User: What surface of the target does this nanobody cover? The target is a DUF4259 domain-containing protein from Gammaproteobacteria.

Target sequence: MAMGTWSFGNFDNDDAADHIAEIGQQLIGQIKEIIANDSKLEPDEPESAIVLCNMEILCCLVDGIKTRDVFLPLGPLPTGDTVKQWKEKYLTIWDSYIDGLAPDKEYKQLRRQIISETFDRFLFLVSYRESA

Starting nanobody: QVQLQESGGGLEQPGGSLRLSCATSGVDFDNAATGWYRQAPGKQRELVATFITEDYISYADFVEGRFTISRDNAKNTVYLQMNGLRPEDTAVYYCHALEMDLETWTLDDYWGQGTQVTVSS

Backbone model:
């Protein structure tokens, strides 16, 4: 039986493509599960960090393939509208709880900007990768 | 290949206005996020305003109401209208493009060389 292999790289075969798609779907699945539970989005809960980390990891996987000339299939992505809704919910909860943690004013401002940019970069990824 | 060139910076008084321009070549506005970042000496670079998609603009919280991003697709140019300038707006302003490379399906970041905005105190 011929293997679905097309070059010599670690990702140039069907088994590797299935593997990275599963990783992509696990990262997205964690985001979905956490966002569905408001208490996990409170800024001092570890799960709220996982949402941001996973979005950044997904973007990094896309960025990384250009150095290896490899397409990494991530599986189905959420829609742009879904990511906009996730951003709104995340920031609404973050805004309502962050002052209770007594953050430094500069930290609060810069952290909010980073959170917003994280969602915006992922929004770009899902909006344009799916449409092409 | 993508090229970004900023212009329109300069010296202005508090309460004044400036319009920054970013001439682009090789950017397909239908497949790119384009916008503006700034960096003051000793500070981290920060978002000012970006078209994430043609229908969604992201502004930094400190900018809402004073600055307006726009673009002219026929001229391949992105603009930042800056009103109500304050001394804390003093920084180098960078044009940025985030593009989906349709041949490789990767995200590519492109930066201009920057234009200086100085608001006197």
């Amino acid at each position: 039986m011929a293997m679905g292999t097309w070059s010599f790289g670690n990702f140039d075969n069907d088994d590797a493509a299935d593997h990275i798609a599963e990783i992509g779907q696990q990262l997205i699945g964690q985001i979905k599960e956490i966002i569905a539970n408001d208490s996990k989005l409170e800024p001092d809960e570890p799960e709220s960090a996982i949402v941001l980390c996973n979005m950044e990891i997904l973007c990094c996987l896309v960025d990384g393939i250009k150095t290896r000339d490899v397409f990494l299939p991530l599986g189905p992505l959420p829609t742009g509208d879904t990511v906009k809704q996730w951003k709104e919910k995340y920031l609404t909860i973050w805004d309502s709880y962050i002052d209770g943690l007594a953050p430094d004013k500069e930290y609060k401002q810069l952290r909010r900007q980073i959170i917003s940019e994280t969602f915006d970069r992922f929004l770009f990824l899902v909006s344009y990768r799916e449409s092409a | 290949q993508v090229q970004l060139q900023e212009s329109g910076g300069g010296l202005e008084q508090p309460g004044g206005s400036l319009r920054l321009s970013c001439a682009t070549s090789g950017v397909d506005f239908d497949n790119a996020a384009t916008g503006w970042y700034r960096q003051a000496p000793g500070k981290q670079r920060e978002l000012v305003a970006t078209f994430i998609t043609e229908d969604y603009i992201s502004y930094a919280d400190f900018v809402e109401g004073r600055f307006t991003i726009s673009r002219d697709n026929a001229k391949n140019t992105v603009y930042l209208q800056m009103n109500g300038l304050r001394p804390e707006d003093t920084a180098v302003y960078y044009c940025h493009a985030l593009e989906m490379d349709l041949e490789t399906w990767t995200l590519d970041d492109y930066w201009g060389q920057g234009t200086q905005v100085t608001v006197s105190s």

Model: It covers a mostly helical face, where the target's hydrophobic Leu123, Phe124 and Leu125 lie among charged residues such as Asp120 and Arg121. Numbering runs sequentially along each chain, without an antibody scheme. Every structure and binding outcome here is computed rather than measured.

User: Is binding diminished with arginine in place of the binder's Tyr56?

Model: Yes, predicted binding is greatly diminished. This CDR2 tyrosine rests against the target's Lys84 and Leu123 and hydrogen-bonds to Lys87. The variant has no reliable pose, so repulsion between arginine and those lysines is only an inference.

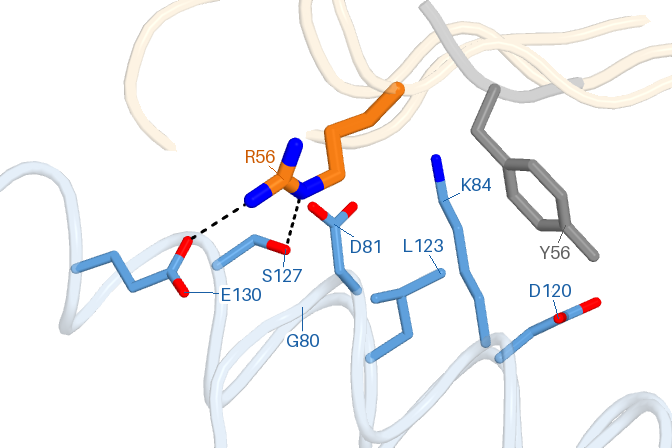
Arginine (orange) in place of Tyr56 (gray), with target residues in blue, including Lys84, Asp120 and Leu123. In every panel, a dashed line is a polar contact in that particular model; some don't hold up in repeat predictions, and the text doesn't count them.

User: Does glutamate in place of Tyr56 compromise binding relative to the incumbent, the best design so far?

Model: Yes, it is predicted to. Glutamate still touches the target's Lys84 and Leu123 but loses the Lys87 hydrogen bond, and binder Ser58 loses its bond to target Asp120. New framework hydrogen bonds apparently fail to compensate.

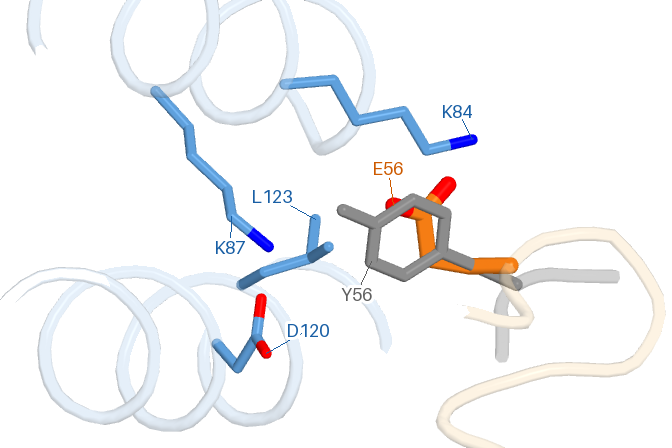
Glutamate in place of Tyr56, beside target Lys84, Lys87 and Leu123.

User: Suppose tryptophan is introduced in place of Leu98. What happens to binding?

Model: It is expected to weaken. This CDR3 leucine lies against the target's Arg121 and Phe124. Tryptophan keeps both and reaches Asp120, but other CDR3 residues lose target Val62 and Arg129, suggesting that its bulk shifts the loop.

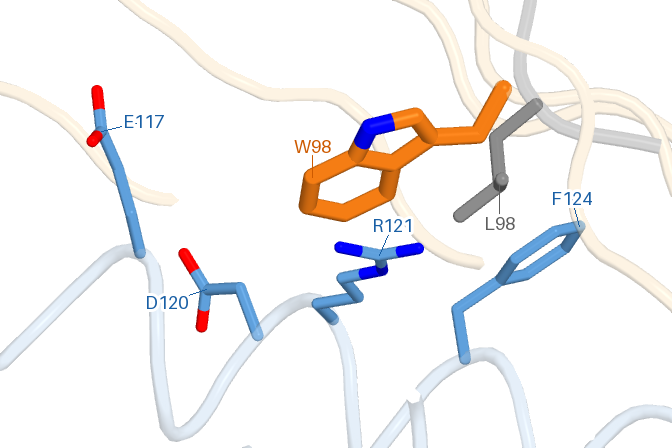
Tryptophan in place of Leu98, near target Asp120, Arg121 and Phe124.

User: Do valine in place of Asn31 and methionine in place of Tyr56 make a weaker binder?

Model: Yes, a weaker one in the prediction. In CDR1, valine settles against the target's Tyr128, which asparagine only grazes. Methionine keeps target Leu123 and gains Gly80, but gives up Lys84 and Lys87. The two edits' effects cannot be separated.

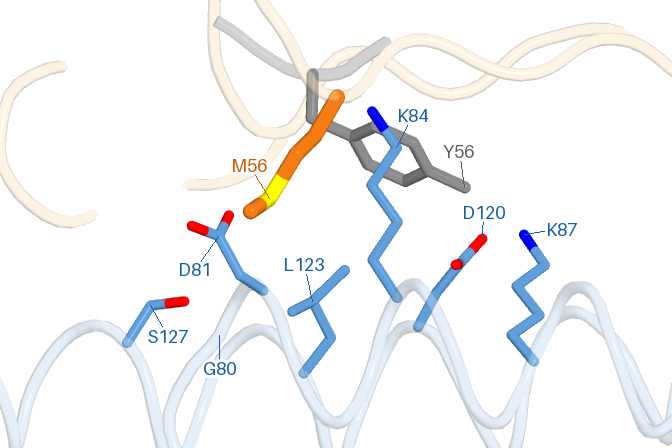
Methionine in place of Tyr56, near target Gly80, Lys84, Lys87 and Leu123.

User: Is binding diminished with serine in place of Ala33 and isoleucine in place of Leu107?

Model: No, predicted binding is enhanced, and this variant becomes the incumbent. Serine in CDR1 touches the target's Phe124, as alanine does. In CDR3, isoleucine keeps target Phe124 and Leu125 and trades Cys59 and Val62 for Arg121, while its backbone hydrogen bond moves from Lys66 to Asp63. The loop may sit better, but neither edit can take sole credit.

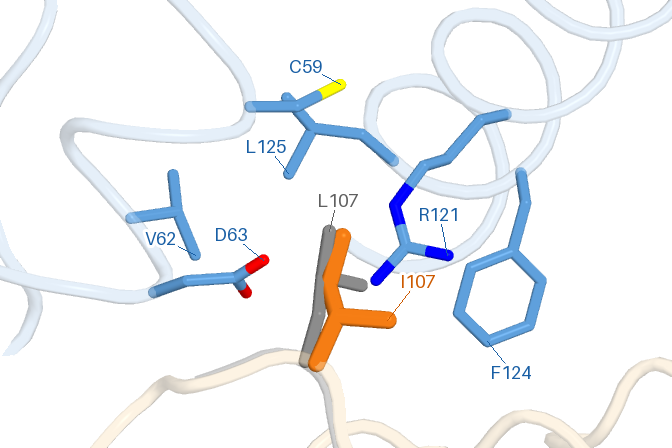
Isoleucine in place of Leu107, among target Asp63, Arg121, Phe124 and Leu125.

User: Do glutamate in place of Tyr56 and asparagine in place of Thr106 compromise binding?

Model: Yes, they compromise modelled binding. Asparagine preserves threonine's CDR3 contact with the target's Asp63. Glutamate forms a salt bridge with target Lys84 but loses Leu123 and Lys87, so complementary charge seems a poor substitute for tyrosine's ring and hydroxyl.

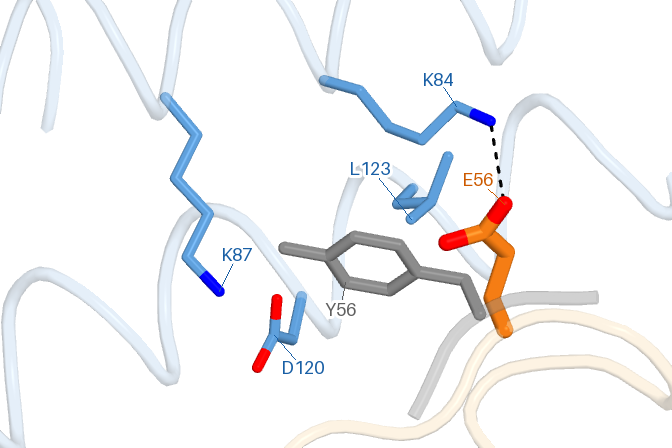
Glutamate in place of Tyr56, with target Lys84, Lys87 and Leu123.

User: Suppose glycine goes in place of both Ser58 and Leu102. What happens?

Model: Binding is predicted to weaken sharply. Ser58 in CDR2 hydrogen-bonds to the target's Asp120, and Leu102 in CDR3 leans on target Tyr128. Neither glycine holds a lasting contact, and both may loosen their loops.

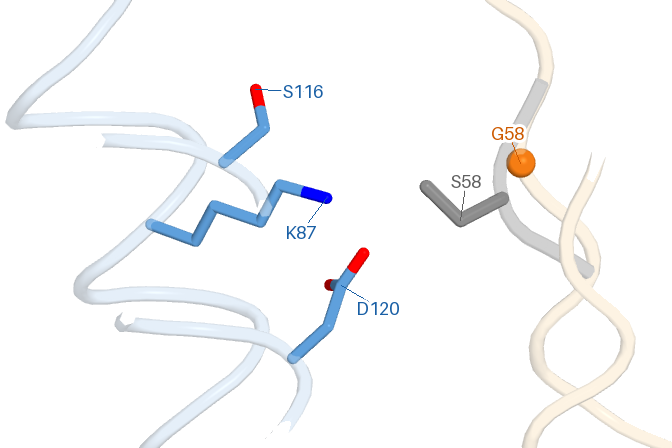
Glycine in place of Ser58, near target Lys87, Ser116 and Asp120.

User: Does arginine in place of Leu102 make a weaker binder?

Model: Not weaker, just about equivalent in the prediction, so the incumbent stays. Arginine lets go of the target's Tyr128 and finds no stable partner, while binder Thr53 picks up Tyr128 amid other shifts. The leucine's contact appears dispensable.

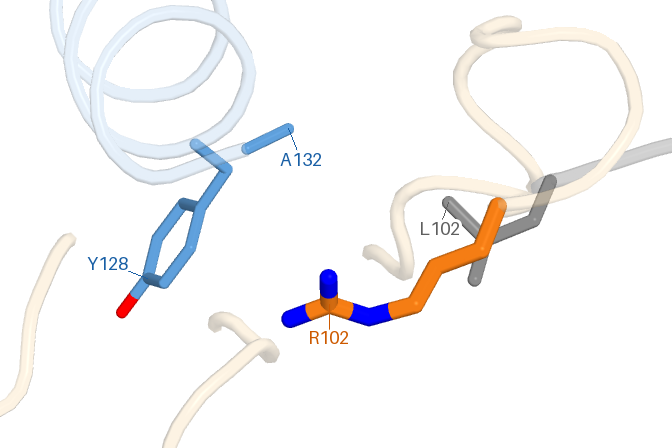
Arginine in place of Leu102, near target Tyr128 and Ala132.

User: Is binding diminished with aspartate in place of Ser58?

Model: No, computed binding is enhanced, and the edit joins the incumbent. Serine's hydrogen bond to the target's Asp120 gives way to a salt bridge with Lys87, which plausibly outweighs sitting against the like-charged Asp120. Binder Glu46 also gains a hydrogen bond to target Gln109.

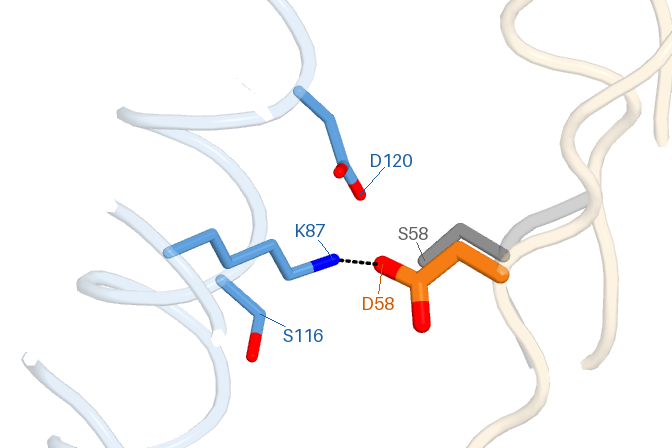
Aspartate in place of Ser58, beside target Lys87, Ser116 and Asp120.

User: Does tryptophan in place of Tyr56 compromise binding?

Model: Yes, it is predicted to. Tryptophan still covers the target's Lys84 and Leu123 but drops the hydrogen bond to Lys87. Even with new bonds elsewhere, an aromatic ring alone seems insufficient.

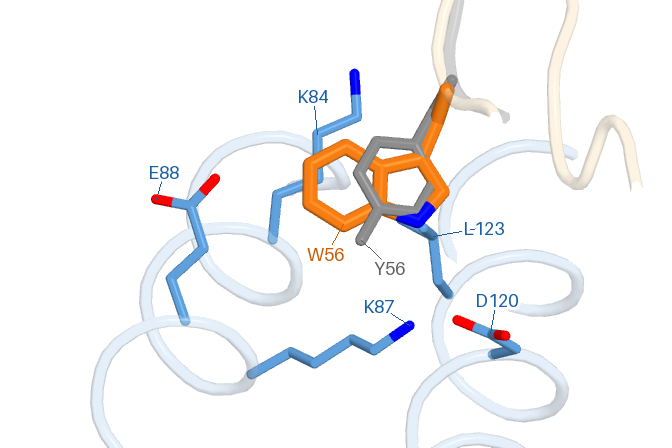
Tryptophan in place of Tyr56, near target Lys84, Lys87 and Leu123.

User: Suppose the binder has threonine in place of Ser33 and asparagine in place of Tyr56. What happens?

Model: Expected binding falls steeply. The incumbent's serine meets target Phe124, and its tyrosine spans target Lys84, Lys87 and Leu123. The variant cannot be placed reliably, so contacts do not show which edit is responsible.

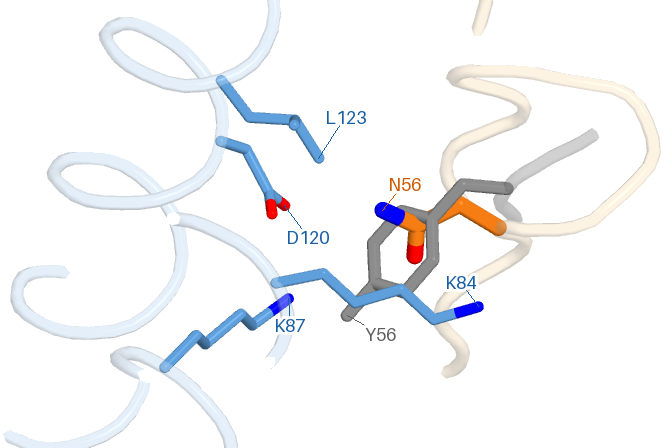
Asparagine in place of Tyr56, with target Lys84, Lys87 and Leu123.

User: Do histidine in place of Ile52 and lysine in place of Leu98 make a weaker binder?

Model: Yes, far weaker as modelled, with no dependable pose. Ile52 in CDR2 lies against the target's Asp120, Leu123 and Phe124, and binder Leu98 also meets Phe124. More polar side chains presumably suit this hydrophobic patch poorly.

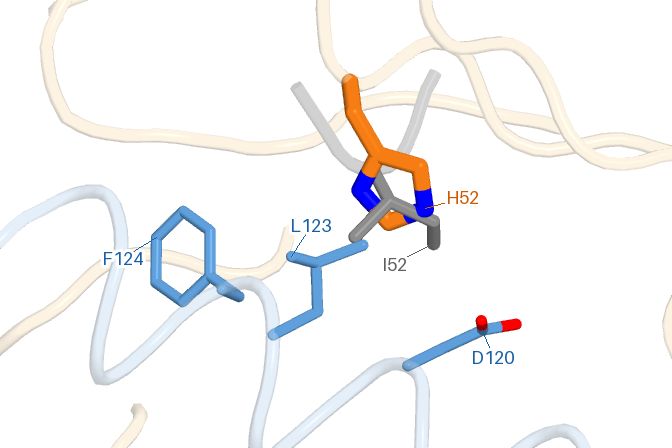
Histidine in place of Ile52, laid onto the earlier design's pose, with target Asp120, Leu123 and Phe124.

User: Is binding diminished with histidine in place of Leu98 and proline in place of Ile107?

Model: Yes, predicted binding is greatly diminished, and the pose changes. Both positions leave the target's Phe124: histidine meets Glu117, and proline retains only Arg121. Isoleucine's backbone hydrogen bonds to target Asp63 and Arg121 vanish, perhaps partly because proline lacks an amide hydrogen.

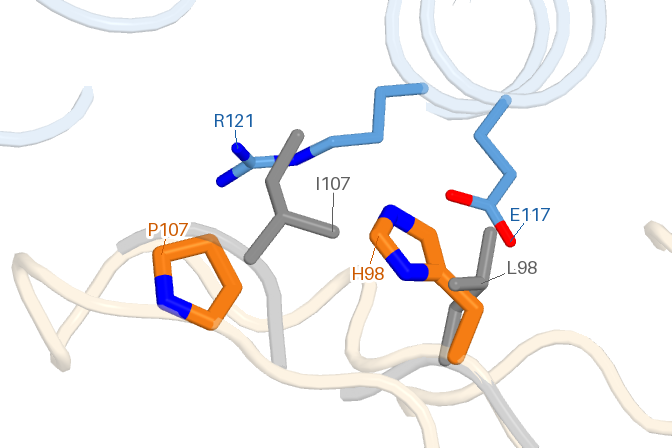
Proline in place of Ile107 and histidine in place of Leu98, near target Glu117 and Arg121, with the old binder laid onto the new pose.

User: Do phenylalanine in place of Ser33 and asparagine in place of Asp109 compromise binding?

Model: Yes, severely in the prediction, and no trustworthy pose emerges. Phenylalanine may crowd the target's Phe124 where serine fits, and neutral asparagine cannot keep the CDR3 aspartate's salt bridge to target Arg121. Either could be the cause.

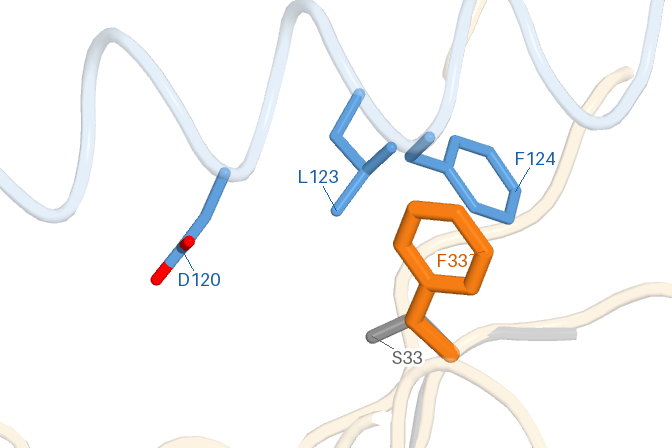
Phenylalanine in place of Ser33, laid onto the earlier design's pose, with target Asp120, Leu123 and Phe124.

User: Suppose valine goes in place of Ser33 and glutamate in place of Thr106. What happens?

Model: Binding is expected to weaken greatly. Valine still touches the target's Phe124, but binder Ile52 loses it. Glutamate gains a salt bridge to target Lys66 while staying, like threonine, against the acidic Asp63. Crowding by valine or charge repulsion could be to blame.

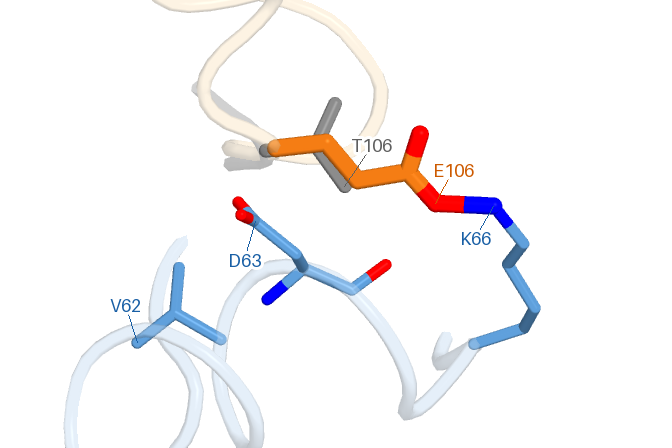
Glutamate in place of Thr106, near target Val62, Asp63 and Lys66.

User: Do glycine in place of Thr106 and methionine in place of Ile107 make a weaker binder?

Model: Not weaker; predicted to be stronger, in fact, and both edits are kept. Methionine retains isoleucine's packing and backbone hydrogen bonds and also settles against the target's Cys59 and Asp63, while glycine largely withdraws from Asp63. Glycine may let the long, flexible methionine fit more closely, though neither edit is tested alone.

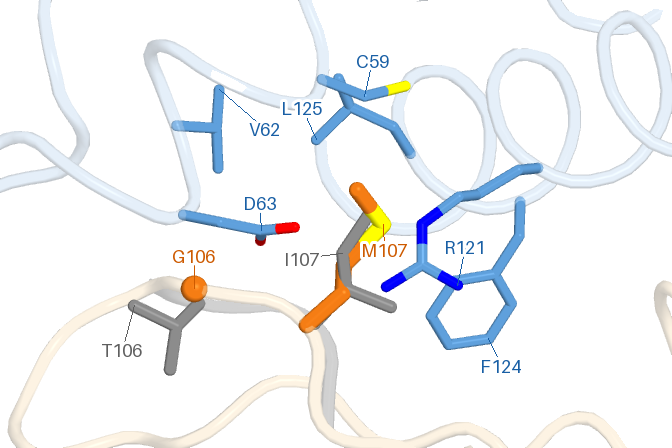
Methionine in place of Ile107 and glycine in place of Thr106, among target Cys59, Asp63, Arg121, Phe124 and Leu125.

User: Is binding diminished with alanine in place of Leu98 and phenylalanine in place of Thr104?

Model: Yes, computed binding is greatly diminished. Alanine keeps the target's Phe124 but no longer reaches Arg121. Phenylalanine in CDR3 rests on target Lys66, which threonine only brushes. That gain may not repay a gap at the centre of the interface.

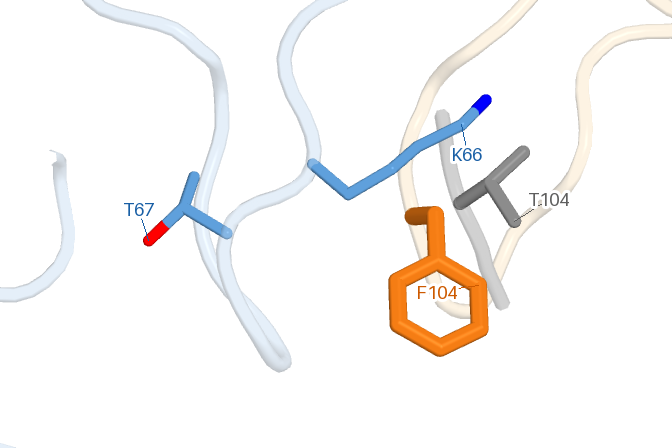
Phenylalanine in place of Thr104, beside target Lys66 and Thr67.

User: Which design comes out best overall?

Model: The incumbent, predicted to bind far better than the start. It has serine in place of Ala33, aspartate in place of Ser58, glycine in place of Thr106 and methionine in place of Leu107.

Final sequence: QVQLQESGGGLEQPGGSLRLSCATSGVDFDNASTGWYRQAPGKQRELVATFITEDYIDYADFVEGRFTISRDNAKNTVYLQMNGLRPEDTAVYYCHALEMDLETWGMDDYWGQGTQVTVSS

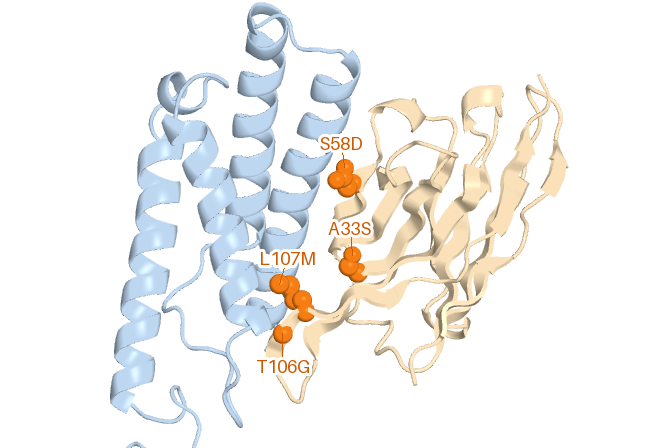
The whole final complex, with the target pale blue, the binder pale orange and side chains that differ from the start as orange spheres.

User: What does this target want from a binder?

Model: The predictions favor hydrophobic cover around the target's Phe124 from binder Ile52, Leu98 and Met107, with a small residue at 33 and glycine at 106 accompanying the methionine. They also favor engaging target Lys87 through binder Tyr56's hydrogen bond and Asp58's negative charge. Binder Asp109 and Asp61 form salt bridges with target Arg121 and Arg112 respectively, though neither is tested alone.

They argue against replacing binder Tyr56 or enlarging Leu98 to tryptophan. Less certainly, since these edits come in pairs, they disfavor small or polar residues at 98, histidine at 52, anything larger than serine at 33 and proline at 107.